# Designing a minibinder against QueD

The target is the bacterial queuosine biosynthesis protein QueD.

Target sequence: MSDATIFVRFTFAGFHRWAGAPAGRSYLADRHRHLFHVEVRMQVAHDDREVEFHDLQDEARVIFEAFSVNGHFGSHSCEMLGRELGSALVEHYQRPVSVIVSEDGECGAQVEVAPA

Starting binder sequence: SDEDLSPEELIEAILDELERRFRYVYRMLLAAVGDSREELRRALREAHRRGRLRSGKERIQDAVRIIKAAGAAR

Predicted complex (target, then binder):
Amino acid sequence: MSDATIFVRFTFAGFHRWAGAPAGRSYLADRHRHLFHVEVRMQVAHDDREVEFHDLQDEARVIFEAFSVNGHFGSHSCEMLGRELGSALVEHYQRPVSVIVSEDGECGAQVEVAPA
Amino acid sequence: SDEDLSPEELIEAILDELERRFRYVYRMLLAAVGDSREELRRALREAHRRGRLRSGKERIQDAVRIIKAAGAAR
């Protein structure tokens, strides 16, 4: 493996909620519209376009969309979405993947997923 | 390009591309409709009949959205 890491980023307009939100944050229990910001990072085997990052971006975007129904992610957290996306990409690429999922670019989660 | 394809040709091209390039998603979509490629075709035919299946560069994202909604309605 090279020590180079490629990255891709995209946004996705969607909704999620936290059904178990505490009373002081009850607004989180209702569906909230967000512009999700997603970043994927992955090490490559060599520096000469071993993984074409536009293909990686397209794949990641299509997988992320598939987690939703009409943009609704249900009660999935940013941690859950990041882990699901990371796991899907690890299945394909069989190497460690880092995923960041954020709400409006402001708050979010980073998950690291590795092959079993 | 896909602009000259019949509706059935477009649908098969979309599903073939999903299976070839987006294998993880294709398996998720099959699971969503009961592991039947015919159910995937049916969802896309219905969307095409309603004018909601585009033939351009967004066709994969559209198809995923359409099929996920169809699976959720089951």
């Amino acid at each position: 493996m090279s020590d180079a890491t490629i990255f891709v980023r995209f946004t996705f307009a969607g909704f999620h909620r936290w059904a178990g939100a505490p009373a002081g944050r009850s607004y989180l229990a209702d569906r909230h519209r967000h512009l999700f910001h997603v970043e994927v990072r992955m090490q490559v085997a060599h520096d000469d376009r071993e993984v074409e990052f536009h293909d990686l971006q397209d794949e990641a975007r299509v997988i992320f969309e598939a987690f939703s129904v009409n943009g609704h992610f249900g009660s999935h957290s940013c941690e859950m979405l990041g882990r699901e996306l990371g796991s899907a990409l690890v299945e394909h690429y069989q190497r460690p993947v880092s995923v960041i999922v954020s709400e409006d670019g402001e708050c979010g989660a980073q998950v690291e997923v590795a092959p079993a | 390009s896909d602009e000259d394809l019949s509706p059935e040709e477009l649908i098969e091209a979309i599903l073939d591309e999903l299976e070839r390039r987006f294998r993880y998603v294709y398996r998720m979509l099959l699971a969503a409709v009961g592991d039947s490629r015919e159910e995937l075709r049916r969802a896309l035919r219905e969307a095409h009949r309603r004018g909601r299946l585009r033939s351009g560069k967004e066709r994969i994202q559209d198809a995923v959205r359409i099929i996920k909604a169809a699976g959720a309605a089951r």

All structures and outcomes here are computed predictions, and none has been tested experimentally.

## Trial 1: Met28 and Ala72

On the matter of phenylalanine in place of the binder's Met28 and isoleucine in place of Ala72, predicted binding suffers badly against the reference, the best design so far. In the reference, Met28 rests on the target's Ala66 and Phe67, and Ala72 on its Val69. The variant has no reliable pose, so crowding by either bulkier side chain is only a guess.

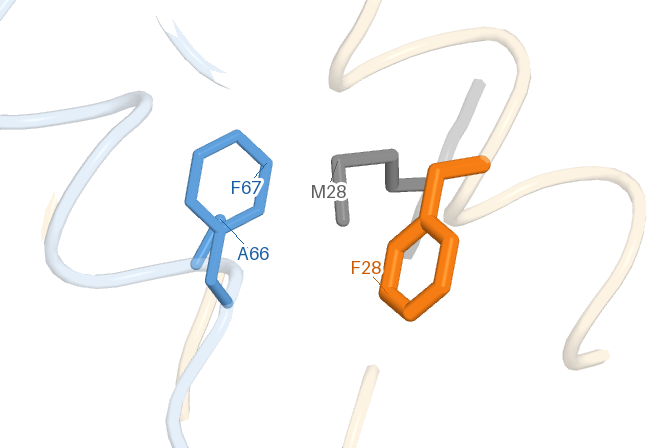
Phenylalanine in place of Met28 beside the target's Ala66 and Phe67, with the old side chain gray, the new one orange and target residues blue. Only one of the repeated predictions is pictured each time, with dashes for its possible hydrogen bonds; only those that persist from model to model count as bonds in the text.

## Trial 2: Met28 and Ala72

In the event of valine in place of the binder's Met28 and glycine in place of Ala72, affinity will probably fall sharply. No dependable complex emerges. Both side chains shrink and both new residues suit helices less well, so lost packing or weakened helices could be responsible.

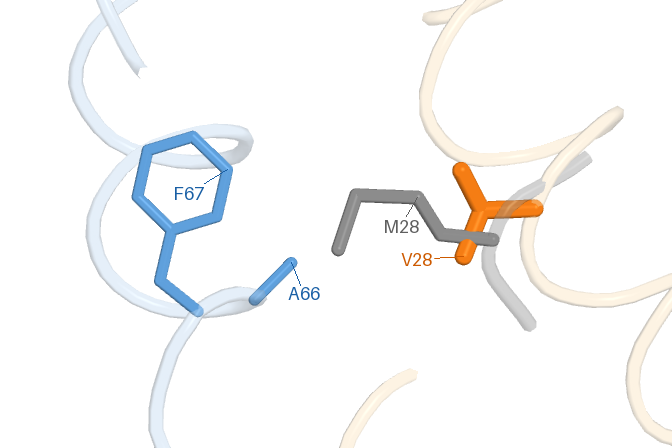
Valine in place of Met28, with the target's Ala66 and Phe67.

## Trial 3: Met28 and Val64

After leucine in place of the binder's Met28 and alanine in place of Val64, predicted affinity is much lower, and the binder's position is uncertain. Met28 and Val64 both touch the target's Ala66 in the reference, with Val64 also meeting Glu65. Shortening both may leave this patch poorly covered.

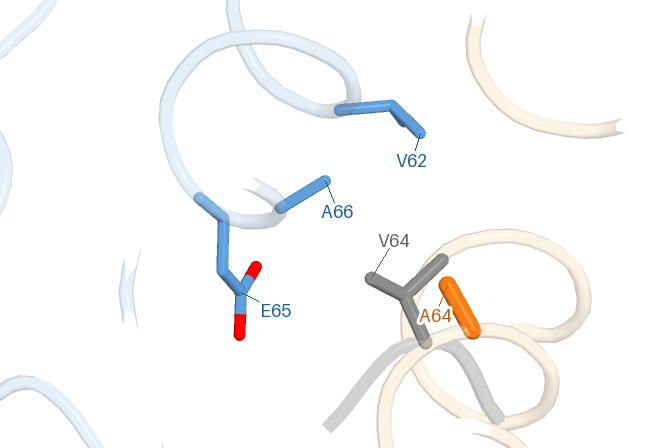
Alanine in place of Val64, with the target's Val62, Glu65 and Ala66.

## Trial 4: Val25 and Ala69

Under tyrosine in place of the binder's Val25 and leucine in place of Ala69, modelled binding is far worse, with no trustworthy pose. Val25, in helix 2, sits against the target's Val62, Ile63 and Ala66, where a ring may not fit. The binder's Ala69 only grazes the target's Val69 and Asn70.

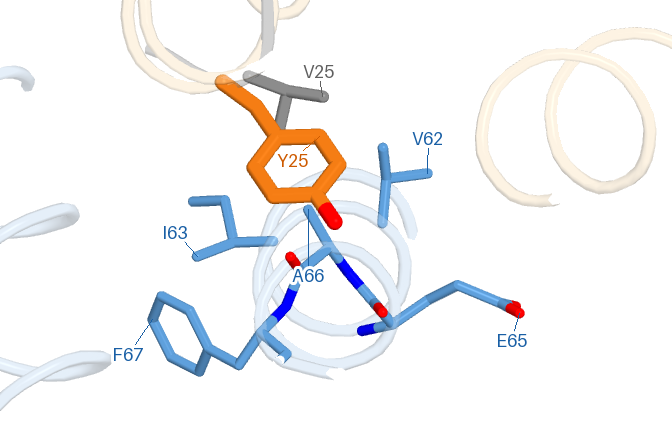
Tyrosine in place of Val25, overlaid on the reference pose, with the target's Val62, Ile63, Glu65, Ala66 and Phe67.

## Trial 5: Phe22 and Arg65

On the matter of isoleucine in place of the binder's Phe22 and lysine in place of Arg65, predicted binding suffers greatly. In the reference, loop residue Phe22 covers the target's Glu59 and Val62, while Arg65 forms a salt bridge with its Glu65. The changes preserve hydrophobicity and charge, yet the pose becomes unreliable, suggesting that shape matters too.

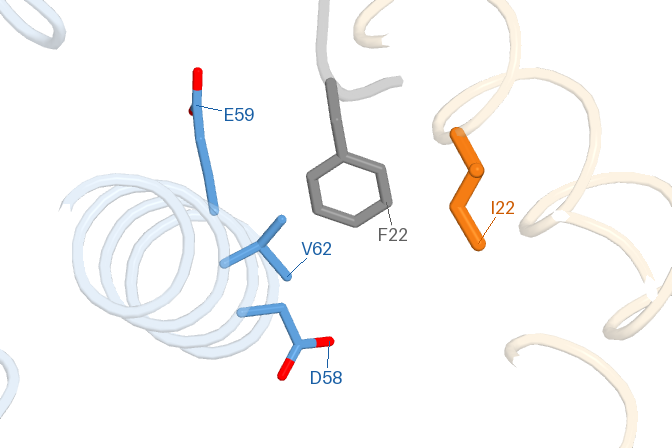
Isoleucine in place of Phe22, overlaid on the reference pose, with the target's Asp58, Glu59 and Val62.

## Trial 6: Tyr24 and Met28

In the event of arginine in place of both Tyr24 and Met28 in the binder, affinity will probably decrease. Tyr24 lies on the target's Ala88 and Glu91; its replacement meets Ser87 and Ala88 and makes a backbone hydrogen bond with Glu91. Arg28 keeps the target's Phe67 but loses Ala66.

The binder's Arg21 and Phe22 gain contacts, while Val25, Lys68 and Ala72 lose some. Charged groups may be a poor match for this largely nonpolar patch.

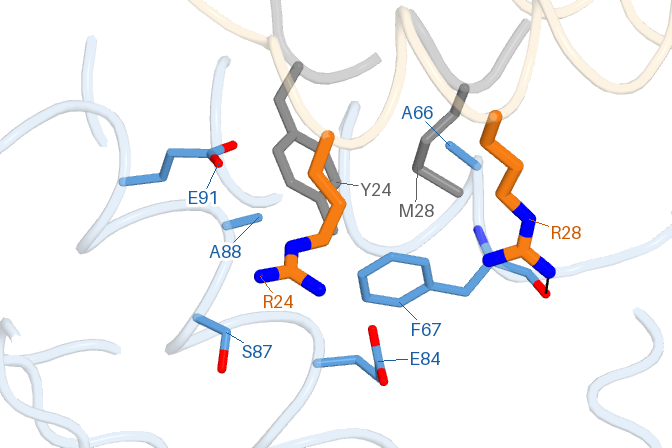
Arginine in place of Tyr24 and Met28, with the target's Ala66, Phe67, Glu84, Ser87, Ala88 and Glu91.

## Trial 7: Tyr24 and Gln61

After tryptophan in place of the binder's Tyr24 and arginine in place of Gln61, computed affinity is lower. Trp24 reaches the target's Ile63, Phe67 and Ala88, and the new arginine pairs with its Glu65. However, the binder's Met28 loses both partners and Val64 leaves the target's Ala66. The larger ring may displace existing packing.

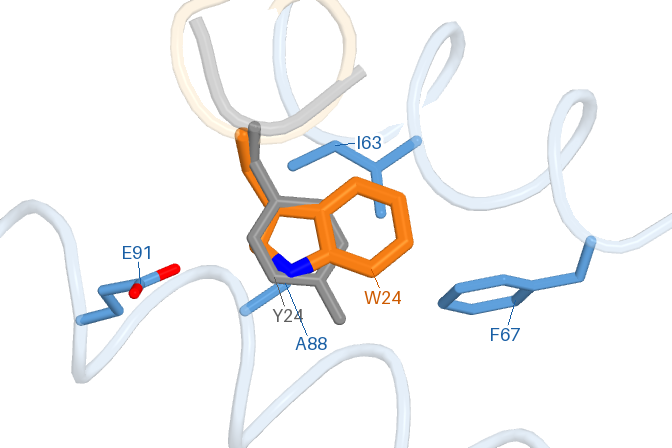
Tryptophan in place of Tyr24, with the target's Ile63, Phe67, Ala88 and Glu91.

## Trial 8: Arg21 and Phe22

Under leucine in place of the binder's Arg21 and threonine in place of Phe22, predicted binding is worse. Leu21 trades salt bridges with the target's Asp55 and Asp58 for packing on Asp58, Glu59 and Val62. Thr22 retains Val62 and shifts from Glu59 to Ile63. Several more distant contacts rearrange, and the new packing apparently cannot make up for the missing charge and ring.

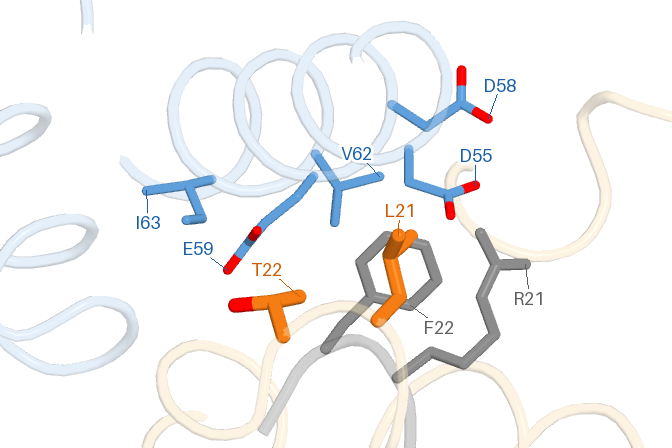
Leucine in place of Arg21 and threonine in place of Phe22, with the target's Asp55, Asp58, Glu59, Val62 and Ile63.

## Trial 9: Val25 and Ile60

On the matter of leucine in place of the binder's Val25 and alanine in place of Ile60, modelled binding suffers severely, and no convincing pose remains. Both original residues touch the target's Val62. Leucine may crowd that surface, while alanine may be too short to reach it from helix 4.

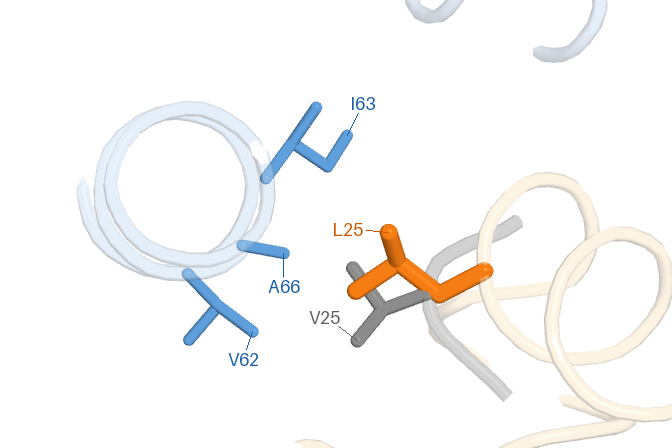
Leucine in place of Val25, with the target's Val62, Ile63 and Ala66.

## Trial 10: Arg27 and Lys68

In the event of proline in place of the binder's Arg27 and alanine in place of Lys68, affinity will probably drop steeply. The variant cannot be placed reliably. In the reference, Arg27 pairs with the target's Glu91, and Lys68 hydrogen-bonds to the backbone of its Ala66 and Ser68, at a helix end. Neither new side chain can do this, and proline may also distort helix 2.

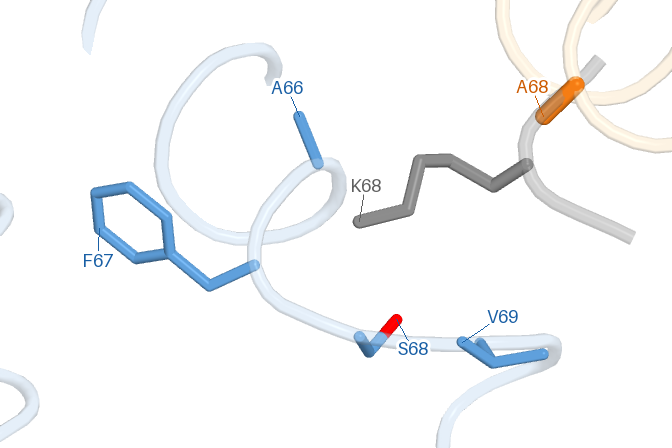
Alanine in place of Lys68, with the target's Ala66, Phe67, Ser68 and Val69.

## Trial 11: Phe22 and Gln61

After tyrosine in place of both Phe22 and Gln61 in the binder, predicted affinity is higher. Tyr22 keeps the contacts with the target's Glu59 and Val62. Where Gln61 only brushed the surface, Tyr61 lies against the target's Arg61 and Val62, and the binder's Lys57 gains a salt bridge with Asp58.

A flat ring plausibly suits valine and the hydrocarbon stem of arginine, though neither tyrosine is tested alone. Both carry forward into the new reference.

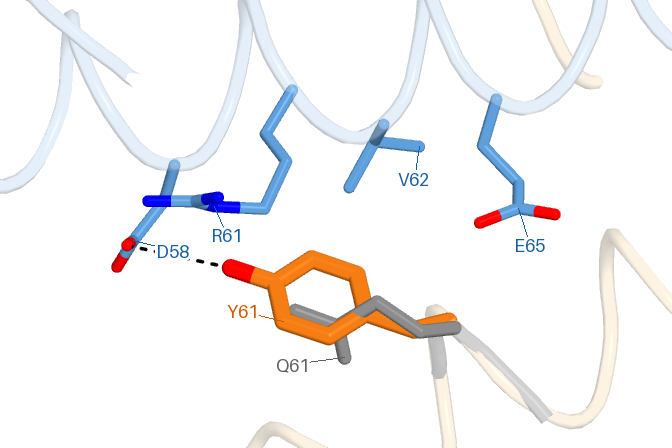
Tyrosine in place of Gln61, with the target's Asp58, Arg61, Val62 and Glu65.

## Trial 12: Arg27 and Ala72

Under asparagine in place of the binder's Arg27 and phenylalanine in place of Ala72, computed binding is worse. Short, neutral Asn27 loses the salt bridge to the target's Glu91 and finds no lasting partner. Phe72 touches only the target's Val69, as alanine does. The lost charge pair is the more visible explanation.

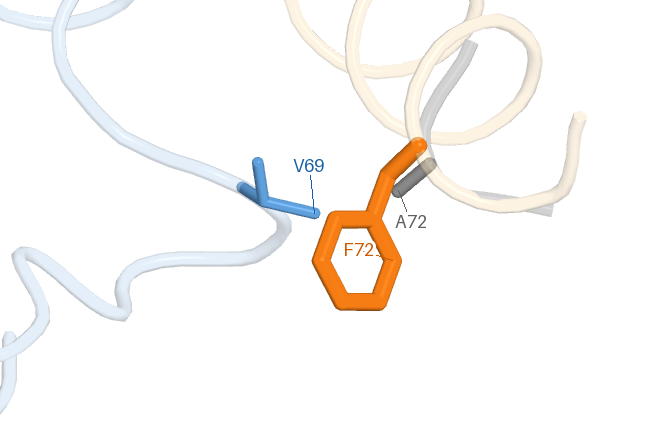
Phenylalanine in place of Ala72, with the target's Val69.

## Trial 13: Val25 and Lys57

On the matter of alanine in place of the binder's Val25 and arginine in place of Lys57, predicted binding improves. Ala25 retains only the target's Ile63, and Arg57 maintains the salt bridge with Asp58. Meanwhile, the binder's Tyr22 gains the target's Asp58, and Tyr24 gains its Ile63.

A smaller residue at 25 may let the neighbouring rings settle closer, although arginine could also contribute. Both changes join the reference.

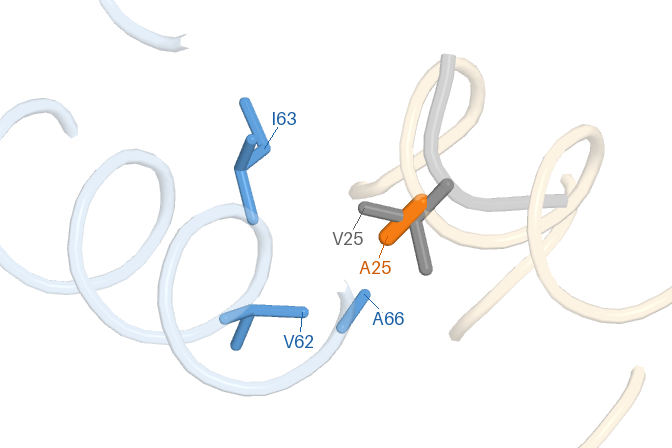
Alanine in place of Val25, with the target's Val62, Ile63 and Ala66.

## Trial 14: Tyr22 and Tyr61

In the event of methionine in place of the binder's Tyr22 and tryptophan in place of Tyr61, affinity will probably decrease greatly. Both tyrosines press on the target's Val62 in the reference, and without them no stable placement is found. Methionine lacks a flat face and tryptophan may be too broad, but their effects cannot be separated.

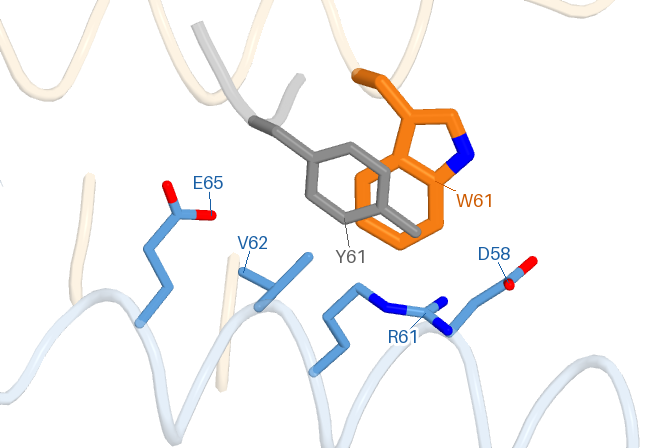
Tryptophan in place of Tyr61, with the target's Asp58, Arg61, Val62 and Glu65.

## Trial 15: Met28 and Tyr61

After asparagine in place of the binder's Met28 and glutamate in place of Tyr61, predicted affinity is far lower. Asn28 only skims the target's Ala66 and Phe67, and Glu61 hardly reaches its Arg61, Val62 and Glu65. Two packing contacts thus fade, and the added negative charge probably suits this acidic helix poorly.

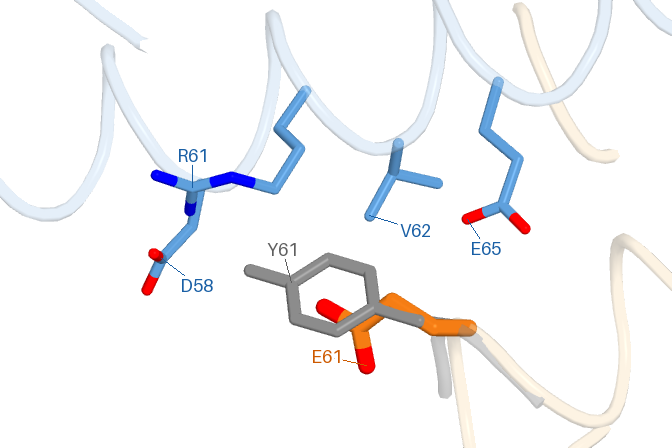
Glutamate in place of Tyr61, with the target's Asp58, Arg61, Val62 and Glu65.

## Trial 16: Ala25 and Arg65

Under leucine in place of the binder's Ala25 and tyrosine in place of Arg65, modelled binding is much worse. Leu25 adds the target's Ala66 to Ile63, but Tyr65 gives up the Glu65 salt bridge and just grazes Asn70.

The binder's Arg21 gains the target's Glu59 and Tyr22 shifts from Asp58 to Ile63, while Tyr24 loses Ile63 and Glu91. Bulk at 25 may push the rings aside, compounding the lost charge pair.

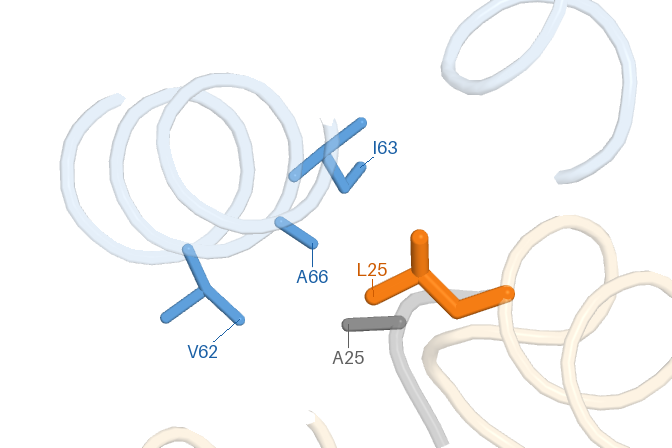
Leucine in place of Ala25, with the target's Val62, Ile63 and Ala66.

## The final design

The best design comes from trial 13 and carries Tyr22, Ala25, Arg57 and Tyr61. It is predicted to bind far better than the start, with a confidently modelled interface.

Final binder sequence: SDEDLSPEELIEAILDELERRYRYAYRMLLAAVGDSREELRRALREAHRRGRLRSGRERIYDAVRIIKAAGAAR

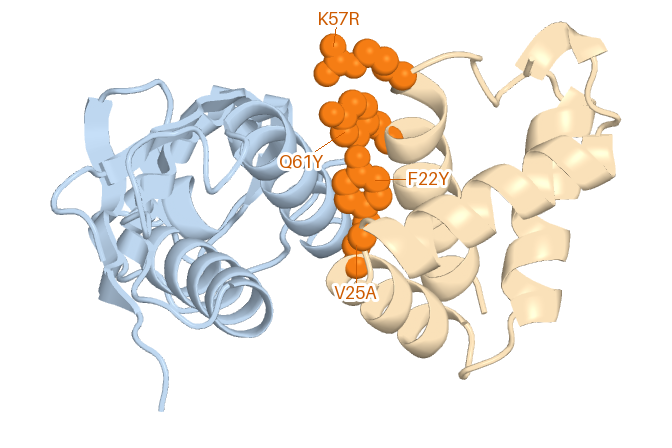
The final complex, with the target pale blue, the binder pale orange and side chains that differ from the start as orange spheres.

## What QueD wants from a binder

Because every trial pairs two changes, preferences at single positions are inferences.

The predictions favor close packing along the target's helix from Asp58 to Phe67. The binder's Tyr22, Ile60 and Tyr61 surround the target's Val62, while Tyr24 spans its Ile63, Ala88 and Glu91. Binder position 25 appears to need a small side chain, with alanine touching Ile63. Flexible Met28 and compact Val64 cover the target's Ala66, with Met28 also reaching Phe67, and Ala72 meets its Val69.

Around this core, the predictions favor long, positive side chains. The binder's Arg21, Arg27, Arg57 and Arg65 pair with the target's Asp55, Glu91, Asp58 and Glu65, respectively, and Lys68 hydrogen-bonds to the backbone of Ala66.

They disfavor bulk at binder position 25, losing the ring at 22, tryptophan or charge at 24 and 61, replacing Met28, and removing those positive charges. An added contact seems of little value when it costs the packing around it.